Target, prefoldin subunit alpha from Candidatus Micrarchaeota: MNDKMATPQEMHTQLSYELAVYKEQISLIKRETERIGLTTVDLTNALSTVENLKKEEEKKTLLVPVGGGTMVKGAVSDTRILVPVGAQYLVEMDRENAIAELNKRIEATKNAVEKLSEEFQKISEKMKETSGKLRDIKKSEKTSKRADENIQEDYI

Starting design, a 66-residue minibinder: MKEYVIILYNRITGEAIAIAFKNEKEAKELFEKLKKRKDLKDFLIVLGKLVSKEPGKVEVQKIVSR

Backbone model:
Amino acid sequence: MNDKMATPQEMHTQLSYELAVYKEQISLIKRETERIGLTTVDLTNALSTVENLKKEEEKKTLLVPVGGGTMVKGAVSDTRILVPVGAQYLVEMDRENAIAELNKRIEATKNAVEKLSEEFQKISEKMKETSGKLRDIKKSEKTSKRADENIQEDYI
Amino acid sequence: MKEYVIILYNRITGEAIAIAFKNEKEAKELFEKLKKRKDLKDFLIVLGKLVSKEPGKVEVQKIVSR
């Protein structure tokens, strides 16, 4: 019993739904981009800290952040680094391996942001096409009404 | 120290999957297969041995990683 061809009102409803989906996708992309960007900054700060451990005096006191801007004094007694690898797992690495892994994480997050930017552009283009189709439906409806009025006027 | 683990850590999301083994040989066999997979290029893949547990953290002694 369903019509094989969508009516203008059914097309409008479908296109409006699609537009809402695209807007949600854009929102998700923006949030993910921001999250990954914050991770990149955190990784960059970690890399800088690890790189400085060998070049500084090993027995110097350093400040360890404990949250809220509060610091404790610490000293590095071992050059091996505990690198988080998800959930509660920490993997011990020497300094060089930790630097290499942190750089790989930074590169991966930067590449992911670049891909999200490309996806953002693709979805934005689809939104423009869908919005254009919605305008065309409204324009076609107005033209049909005016043509009908003109036909009546043309009959004598 | 009788447990071995393979960790697949997603460098982009920070999420991870851990697979535990009693047998190091089985863990090494899976690691060799996983390290060849190109769809895992953005993952850190670790084969390691569970060593110690601090409050909220489990230390892994790395055997090998890719």
């Amino acid at each position: 019993m369903n019509d094989k061809m969508a009516t203008p009102q059914e097309m409008h409803t479908q296109l409006s739904y699609e537009l809402a989906v695209y807007k949600e996708q854009i929102s998700l992309i923006k949030r993910e981009t921001e999250r990954i960007g914050l991770t990149t900054v955190d990784l960059t700060n970690a890399l800088s800290t690890v790189e400085n451990l060998k070049k500084e005096e090993e027995k110097k006191t350093l400040l360890v952040p404990v949250g809220g801007g509060t610091m404790v004094k610490g000293a590095v007694s071992d050059t091996r680094i505990l690198v988080p690898v998800g959930a509660q797992y920490l993997v011990e690495m020497d300094r060089e391996n930790a630097i290499a892994e942190l750089n790989k994480r930074i590169e991966a997050t930067k590449n992911a942001v670049e891909k999200l930017s490309e996806e953002f552009q693709k979805i934005s283009e689809k939104m423009k096409e869908t919005s254009g189709k919605l305008r065309d439906i409204k324009k076609s409806e107005k033209t049909s009404k005016r043509a009908d009025e003109n036909i009546q006027e043309d009959y004598i | 120290m009788k447990e071995y683990v393979i960790i697949l850590y997603n460098r982009i999301t920070g999420e991870a999957i851990a697979i535990a083994f009693k047998n190091e040989k089985e863990a090494k066999e899976l690691f060799e297969k996983l390290k060849k997979r190109k769809d895992l290029k953005d993952f850190l893949i670790v084969l390691g041995k569970l060593v110690s547990k601090e409050p909220g953290k489990v230390e892994v002694q790395k055997i090998v990683s890719r």

The site combined a stretch of target strand and loop, from Leu82 to Met93, with a neighbouring helix bearing Glu101, Lys104, Arg105, Ala108 and Ala112. The binder's fourth strand paired with the target's backbone through Val58 and Val60, while binder Ile7, Ala18 and Leu50 gathered around target Tyr89. Binder Tyr9, Arg11, Ile12 and Leu44 met the helix. All structures and binding outcomes described here were computed, and none came from an assay.

Under R11Y+E59K, predicted binding was far worse than for the starting design. Binder Tyr11 hydrogen-bonded to target Glu101 but could not reproduce arginine's salt bridge, and nearby binder Tyr9 lost its hydrogen bond to target Arg105. Lys59 still lay against target Leu82 and removed a like-charge pairing with Glu92. Any benefit there was apparently outweighed by disruption along the helix.

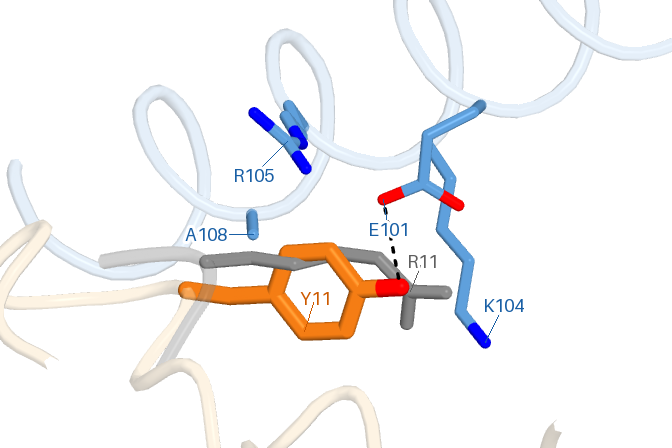
R11Y beside target Glu101, Lys104, Arg105 and Ala108, with the old side chain gray, the new one orange and target residues blue. Throughout, dashed lines are the polar contacts of just the one model drawn; a bond that most other predictions lack is treated as absent in the text.

The R11Y+G56L mutant was set against the starting design, and its predicted binding was far inferior. It could not be placed reliably on the target. Tyrosine again removed the charge facing target Glu101, while leucine replaced a flexible binder loop glycine that had only grazed target Gln88. The shared R11Y was a suspect, though never tested alone.

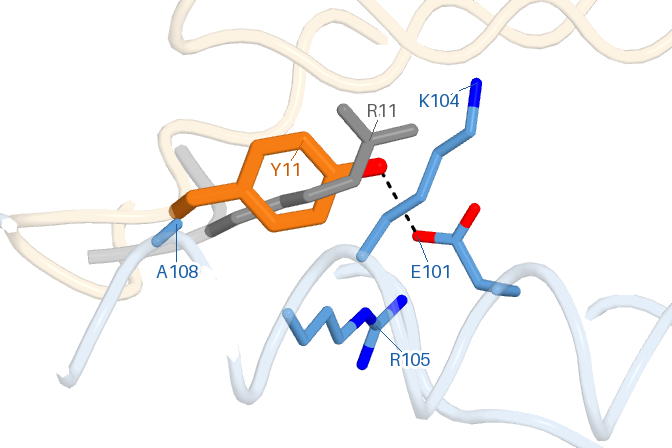
R11Y with target Glu101, Lys104, Arg105 and Ala108.

With A16R+V58L installed, the design was expected to be a much poorer binder. On the binder's second strand, Arg16 reached target Val85, Gly86 and Tyr89, where alanine had made little contact. Binder Leu58 kept the strand pairing and added packing against target Gln88. These fuller contacts did not explain the loss.

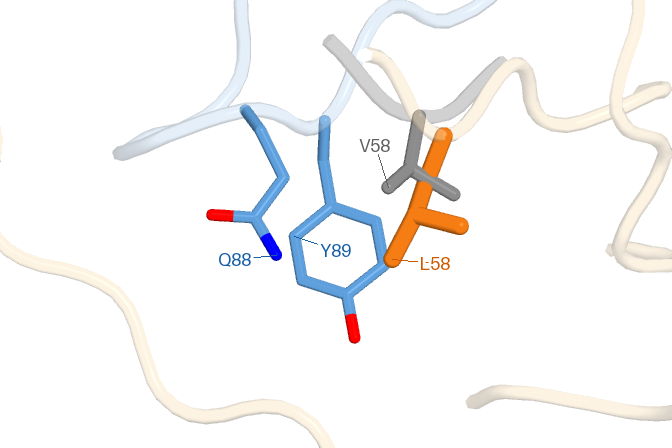
V58L with target Gln88 and Tyr89.

In the I7V+Y9E mutant, the modelled interaction was greatly weakened, and no dependable pose emerged. On the binder's first strand, Ile7 had covered target Val85 and Tyr89, and Tyr9 had lain against Val85, Gly86 and Arg105. Shortening one and charging the other probably suited this largely nonpolar patch badly, even with an arginine nearby.

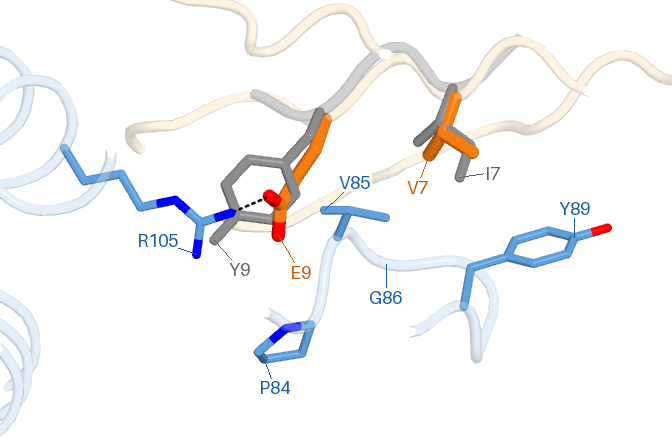
I7V+Y9E with target Val85, Gly86, Tyr89 and Arg105.

Here Y9R+K57F lowered predicted binding sharply and left the binder's position uncertain. Arginine replaced the ring that had hydrogen-bonded to target Arg105, so charge repulsion was plausible. Phenylalanine replaced a binder lysine resting on target Gln88 and Leu90, and its contribution could not be separated.

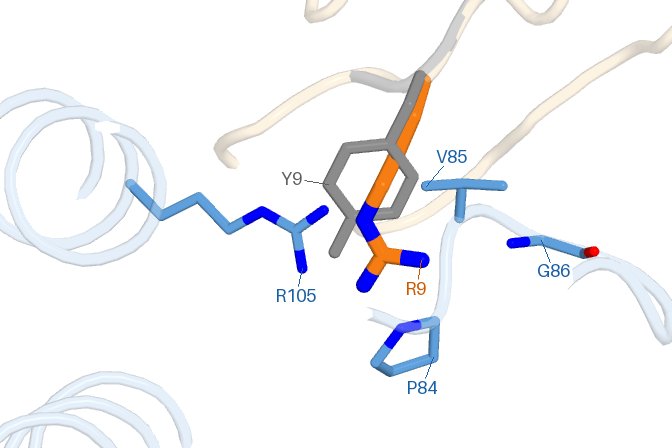
Y9R with target Pro84, Val85, Gly86 and Arg105.

Under A16V+L44T, computed binding was much worse, with no trustworthy model of the complex. Valine added branching at binder position 16, close to target Val85 and Gly86. Threonine shortened the third-strand leucine that had rested on target Glu101. Crowding at the first position or lost packing at the second could have been responsible.

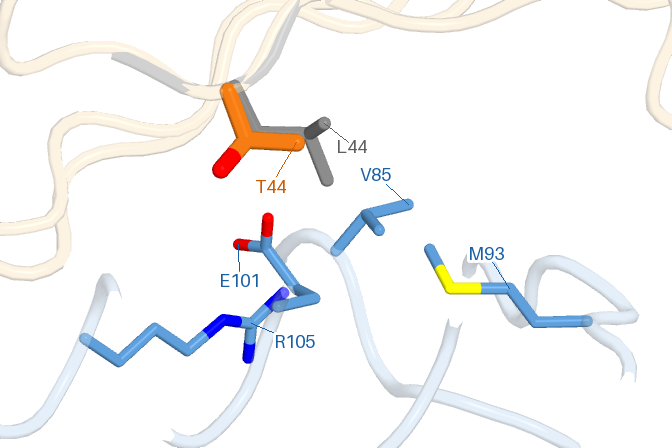
L44T, overlaid on the earlier pose, with target Met93, Glu101 and Arg105.

Compared with the starting design, I12M+L44R was predicted to bind far less well. Binder loop residue Ile12 had packed against target Ala108 and Ala112, and methionine offered a more flexible shape. Binder Arg44 put a positive charge near target Glu101 but also near Arg105. No reliable pose was available to distinguish these effects.

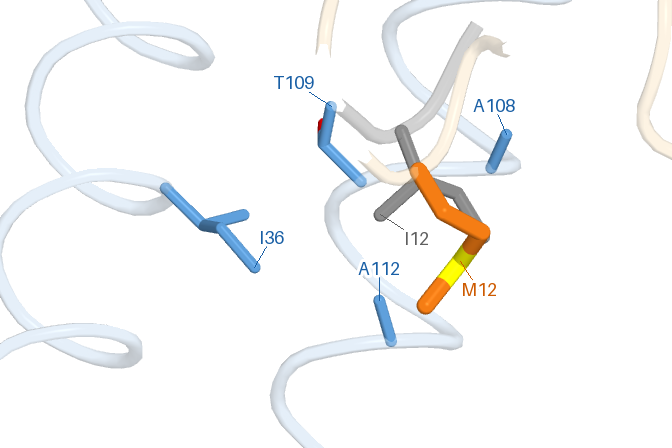
I12M, overlaid on the earlier pose, with target Ile36, Ala108, Thr109 and Ala112.

With Y9H+K62V installed, the design was predicted to be an inferior binder. Binder His9 kept the hydrogen bond to target Arg105 and added one to the Val85 backbone, while giving up packing on Gly86. Binder Val62 touched target Val91 as lysine had. The contacts offered no clear cause for the decline.

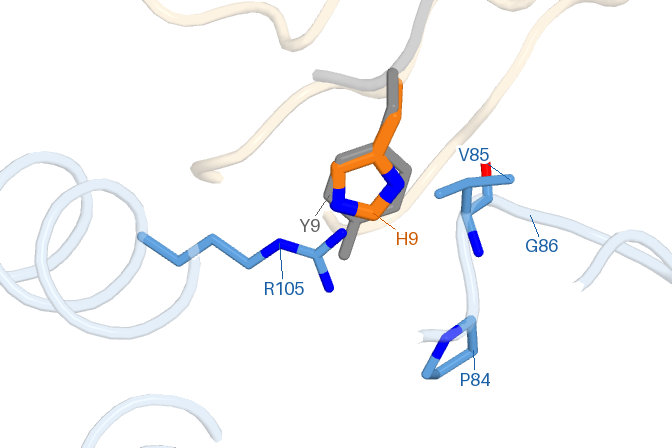
Y9H with target Pro84, Val85, Gly86 and Arg105.

In the Y9W+V60Y mutant, the computed interaction was severely weakened, and the binder found no convincing placement. Both mutations added bulk: tryptophan where binder Tyr9 met target Val85 and Arg105, and tyrosine where binder Val60 fitted against target Tyr89 and Val91. The larger rings may have obstructed the close approach needed for strand pairing.

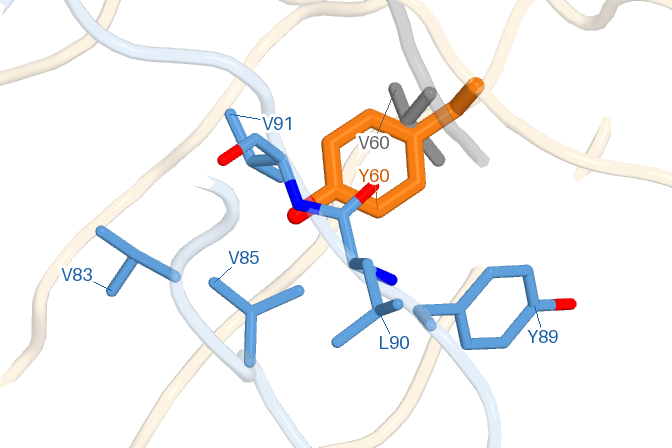
V60Y, overlaid on the earlier pose, with target Val85, Tyr89, Leu90 and Val91.

Here Y9H+L44I reduced predicted binding substantially. Binder His9 again bonded to the target's Val85 backbone, but this time lacked the hydrogen bond to Arg105. Binder Ile44 kept contact with target Glu101, and binder Val5 gained contact with Tyr89. The missing bond may have mattered, although it seemed a small change for so large a drop.

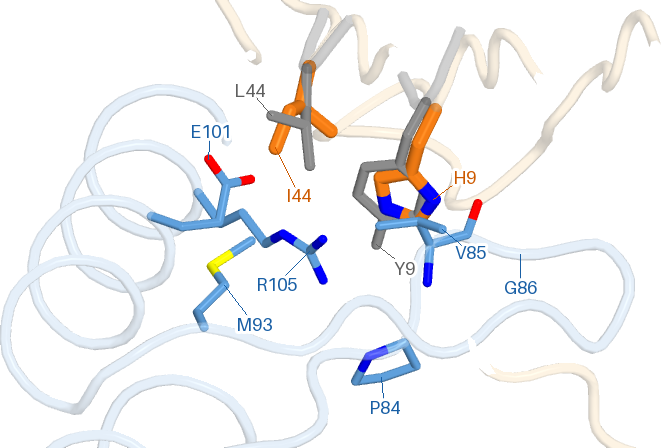
Y9H+L44I with target Val85, Gly86, Met93, Glu101 and Arg105.

Under A16G+A18P, predicted binding was better. Binder Gly16 only skimmed target Val85, Gly86 and Ala87, and binder Pro18 packed against target Tyr89 as alanine had. With contacts so similar, the gain perhaps came from a closer fit to the target loop or a change in the shape of the binder's second strand. Neither mutation could be credited alone, and both were carried forward in the best design so far.

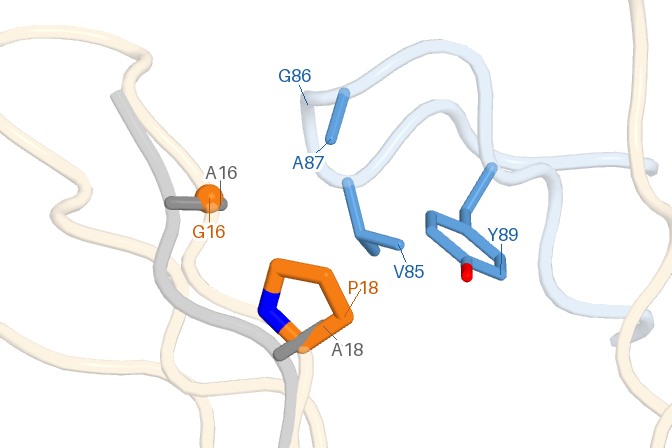
A16G+A18P with target Val85, Gly86, Ala87 and Tyr89.

The R11E+V58T mutant was set against that design, and its computed binding was far inferior. Binder Glu11 formed salt bridges with target Lys104 and Arg105, but now faced Glu101 with a like charge. Binder Ile12 also lost its backbone hydrogen bond to target Arg35 and its packing on Ala108. Binder Thr58 retained the strand pairing, so the visible damage lay mostly around the loop, despite the new salt bridges.

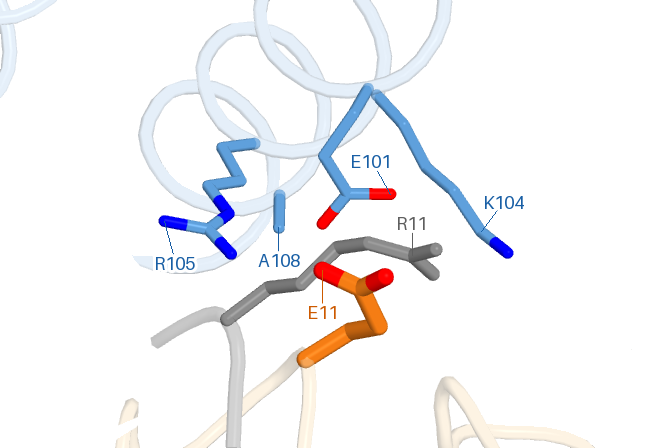
R11E with target Glu101, Lys104, Arg105 and Ala108.

With Y9I+R11N installed, the model predicted a much weaker binder and could not settle on a pose. At binder position 9, isoleucine had no side-chain hydrogen bond to offer target Arg105. At position 11, asparagine lacked the charge and reach of the arginine that had paired with target Glu101. Losing both links probably loosened the hold on the helix.

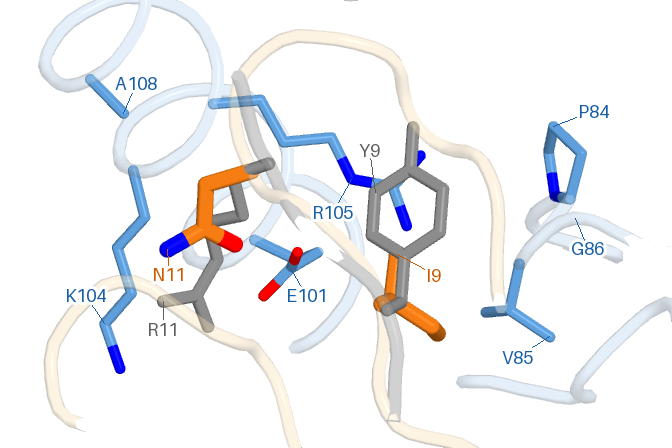
Y9I+R11N, overlaid on the earlier pose, with target Val85, Glu101, Lys104 and Arg105.

In the R11L+V58I mutant, the predicted interaction was greatly weakened, leaving no credible pose. Binder Ile58 was a modest enlargement beside target Tyr89, whereas binder Leu11 put a purely nonpolar side chain among target Glu101, Lys104 and Arg105. Every replacement of Arg11 had now accompanied a large loss, which suggested that its salt bridge mattered.

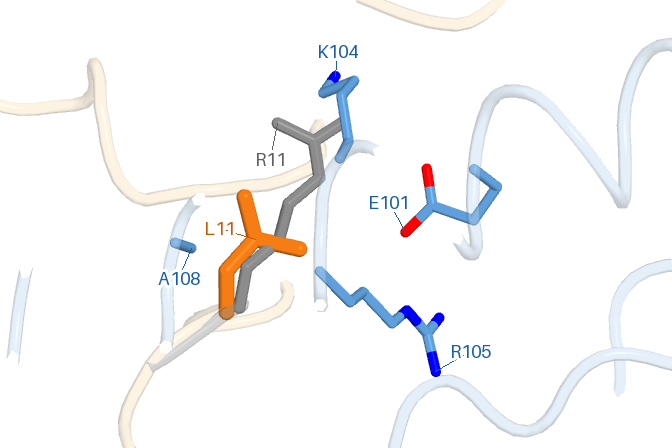
R11L with target Glu101, Lys104, Arg105 and Ala108.

Here L44H+K62L kept predicted binding about level. Binder His44 hydrogen-bonded to target Glu101 and Arg105 and touched Met93. Binder Leu62 extended its packing from target Val91 to Met93, and binder Arg11 gained contact with Ala108. The additional contacts brought no clear advantage, and the pair was not kept.

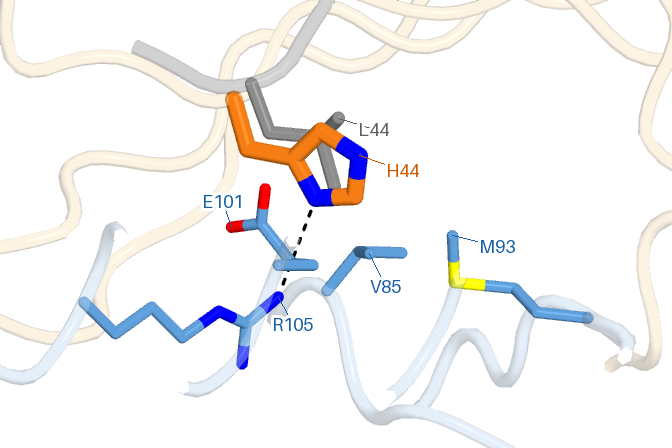
L44H with target Val85, Met93, Glu101 and Arg105.

Under G16N+V60A, modelled binding was worse. Binder Asn16 gained hydrogen bonds to the target backbone at Val85 and Gly86. Binder Ala60, however, lost valine's packing on target Tyr89 and Val91 and its backbone bonds to Leu90 and Glu92, and binder Leu50 left Tyr89. The loosened strand pairing was a plausible cause, though either mutation could have brought it about.

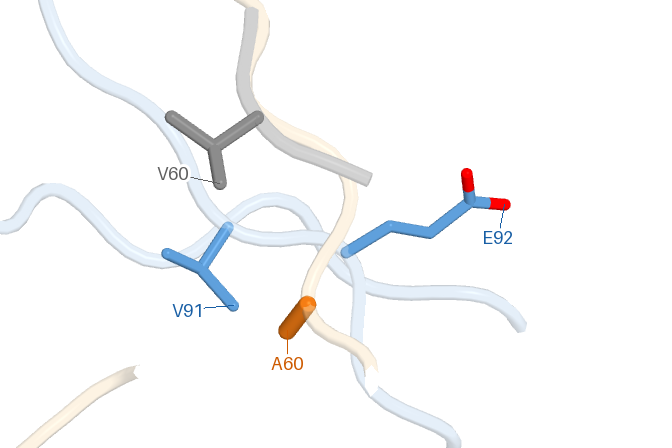
V60A, with the earlier binder overlaid on the new pose, beside target Val91 and Glu92.

Compared with the best design so far, I7M+G16R was predicted to bind far less well, and its placement was unreliable. Methionine replaced the branched binder side chain covering target Val85 and Tyr89, and arginine put a long, charged one beside the target's Gly86 and Ala87. Each enlargement at binder position 16 had coincided with a loss, hinting at limited room.

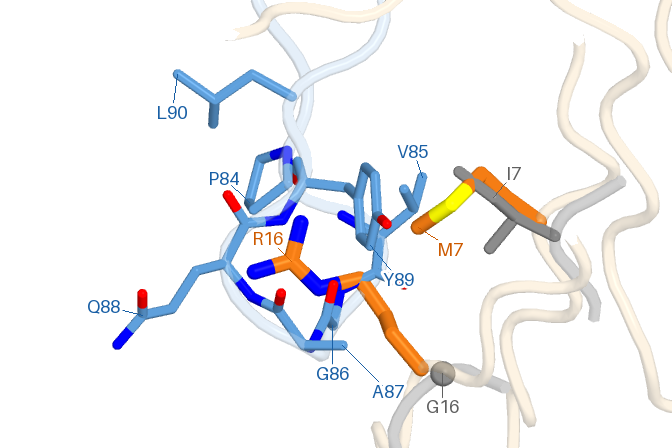
I7M+G16R, overlaid on the earlier pose, with target Val85, Gly86, Ala87 and Tyr89.

With Y9H+E59I installed, the design was predicted to be a superior binder. Binder His9 hydrogen-bonded to both target Arg105 and the Val85 backbone. Binder Ile59 packed against target Leu82 and Glu92, removing the like-charge pairing with the latter. Binder Val5 met target Tyr89 as Leu50 withdrew, and binder Lys41 came near the similarly charged target Lys115.

Because Y9H had appeared in poorer mutants, the gain may have depended on Ile59, a good strand former, or on the Gly16 and Pro18 now present. Both mutations were carried forward in the new best design so far.

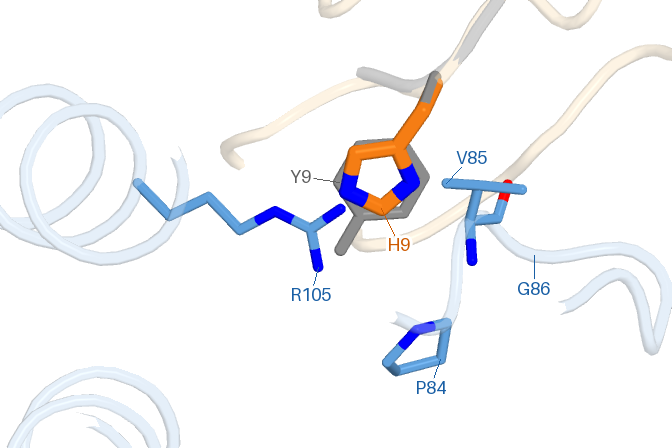
Y9H with target Pro84, Val85, Gly86 and Arg105.

In the V60A+Q61R mutant, the predicted interaction was roughly preserved. Binder Ala60 again lost side-chain packing, but this time kept its backbone bonds to target Leu90 and Glu92. Binder Arg61 formed a salt bridge with Glu92, albeit near target Arg80, and binder Lys62 added a backbone bond to Glu92. These gains may have offset the lost packing, which included binder Ile59 on Glu92 and Lys62 on target Val91. The pair was not kept.

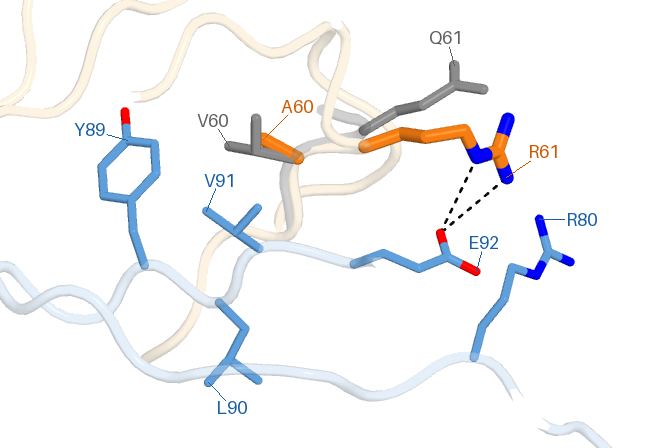
V60A+Q61R with target Arg80, Tyr89, Leu90, Val91 and Glu92.

The best design overall was Y9H+A16G+A18P+E59I, with a confidently modelled interface and better predicted binding than the start: MKEYVIILHNRITGEGIPIAFKNEKEAKELFEKLKKRKDLKDFLIVLGKLVSKEPGKVIVQKIVSR

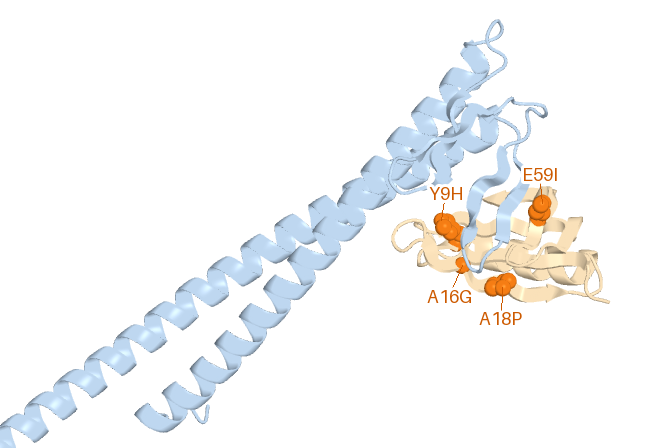
The final complex, with the target pale blue, the binder pale orange and side chains that differ from the start as orange spheres.

Taken together, the predictions favored a binder strand paired with the target backbone at Gln88, Leu90 and Glu92. Valines at binder positions 58 and 60 served there, with isoleucine at 59 over target Leu82. Target Val85, Tyr89 and Val91 were best covered by compact nonpolar side chains, including binder Val5, Ile7, Pro18 and Val46, with glycine at 16 beside the target loop.

Along the helix, the predictions favored binder Arg11 paired with target Glu101, Ile12 against target Ala108 and Ala112, and a hydrogen-bonding ring at binder position 9 facing target Arg105: tyrosine, or histidine in the final combination. Leucine at binder position 44 served beside target Glu101, and histidine there was tolerated alongside K62L.

The predictions argued against replacing binder Arg11, enlarging position 16, putting a charge at 9, adding bulky rings at 9 and 60, or loosening the strand pairing. Since mutations always came in pairs, these single-position preferences remained inferences, and extra contacts alone were no dependable sign of better predicted binding.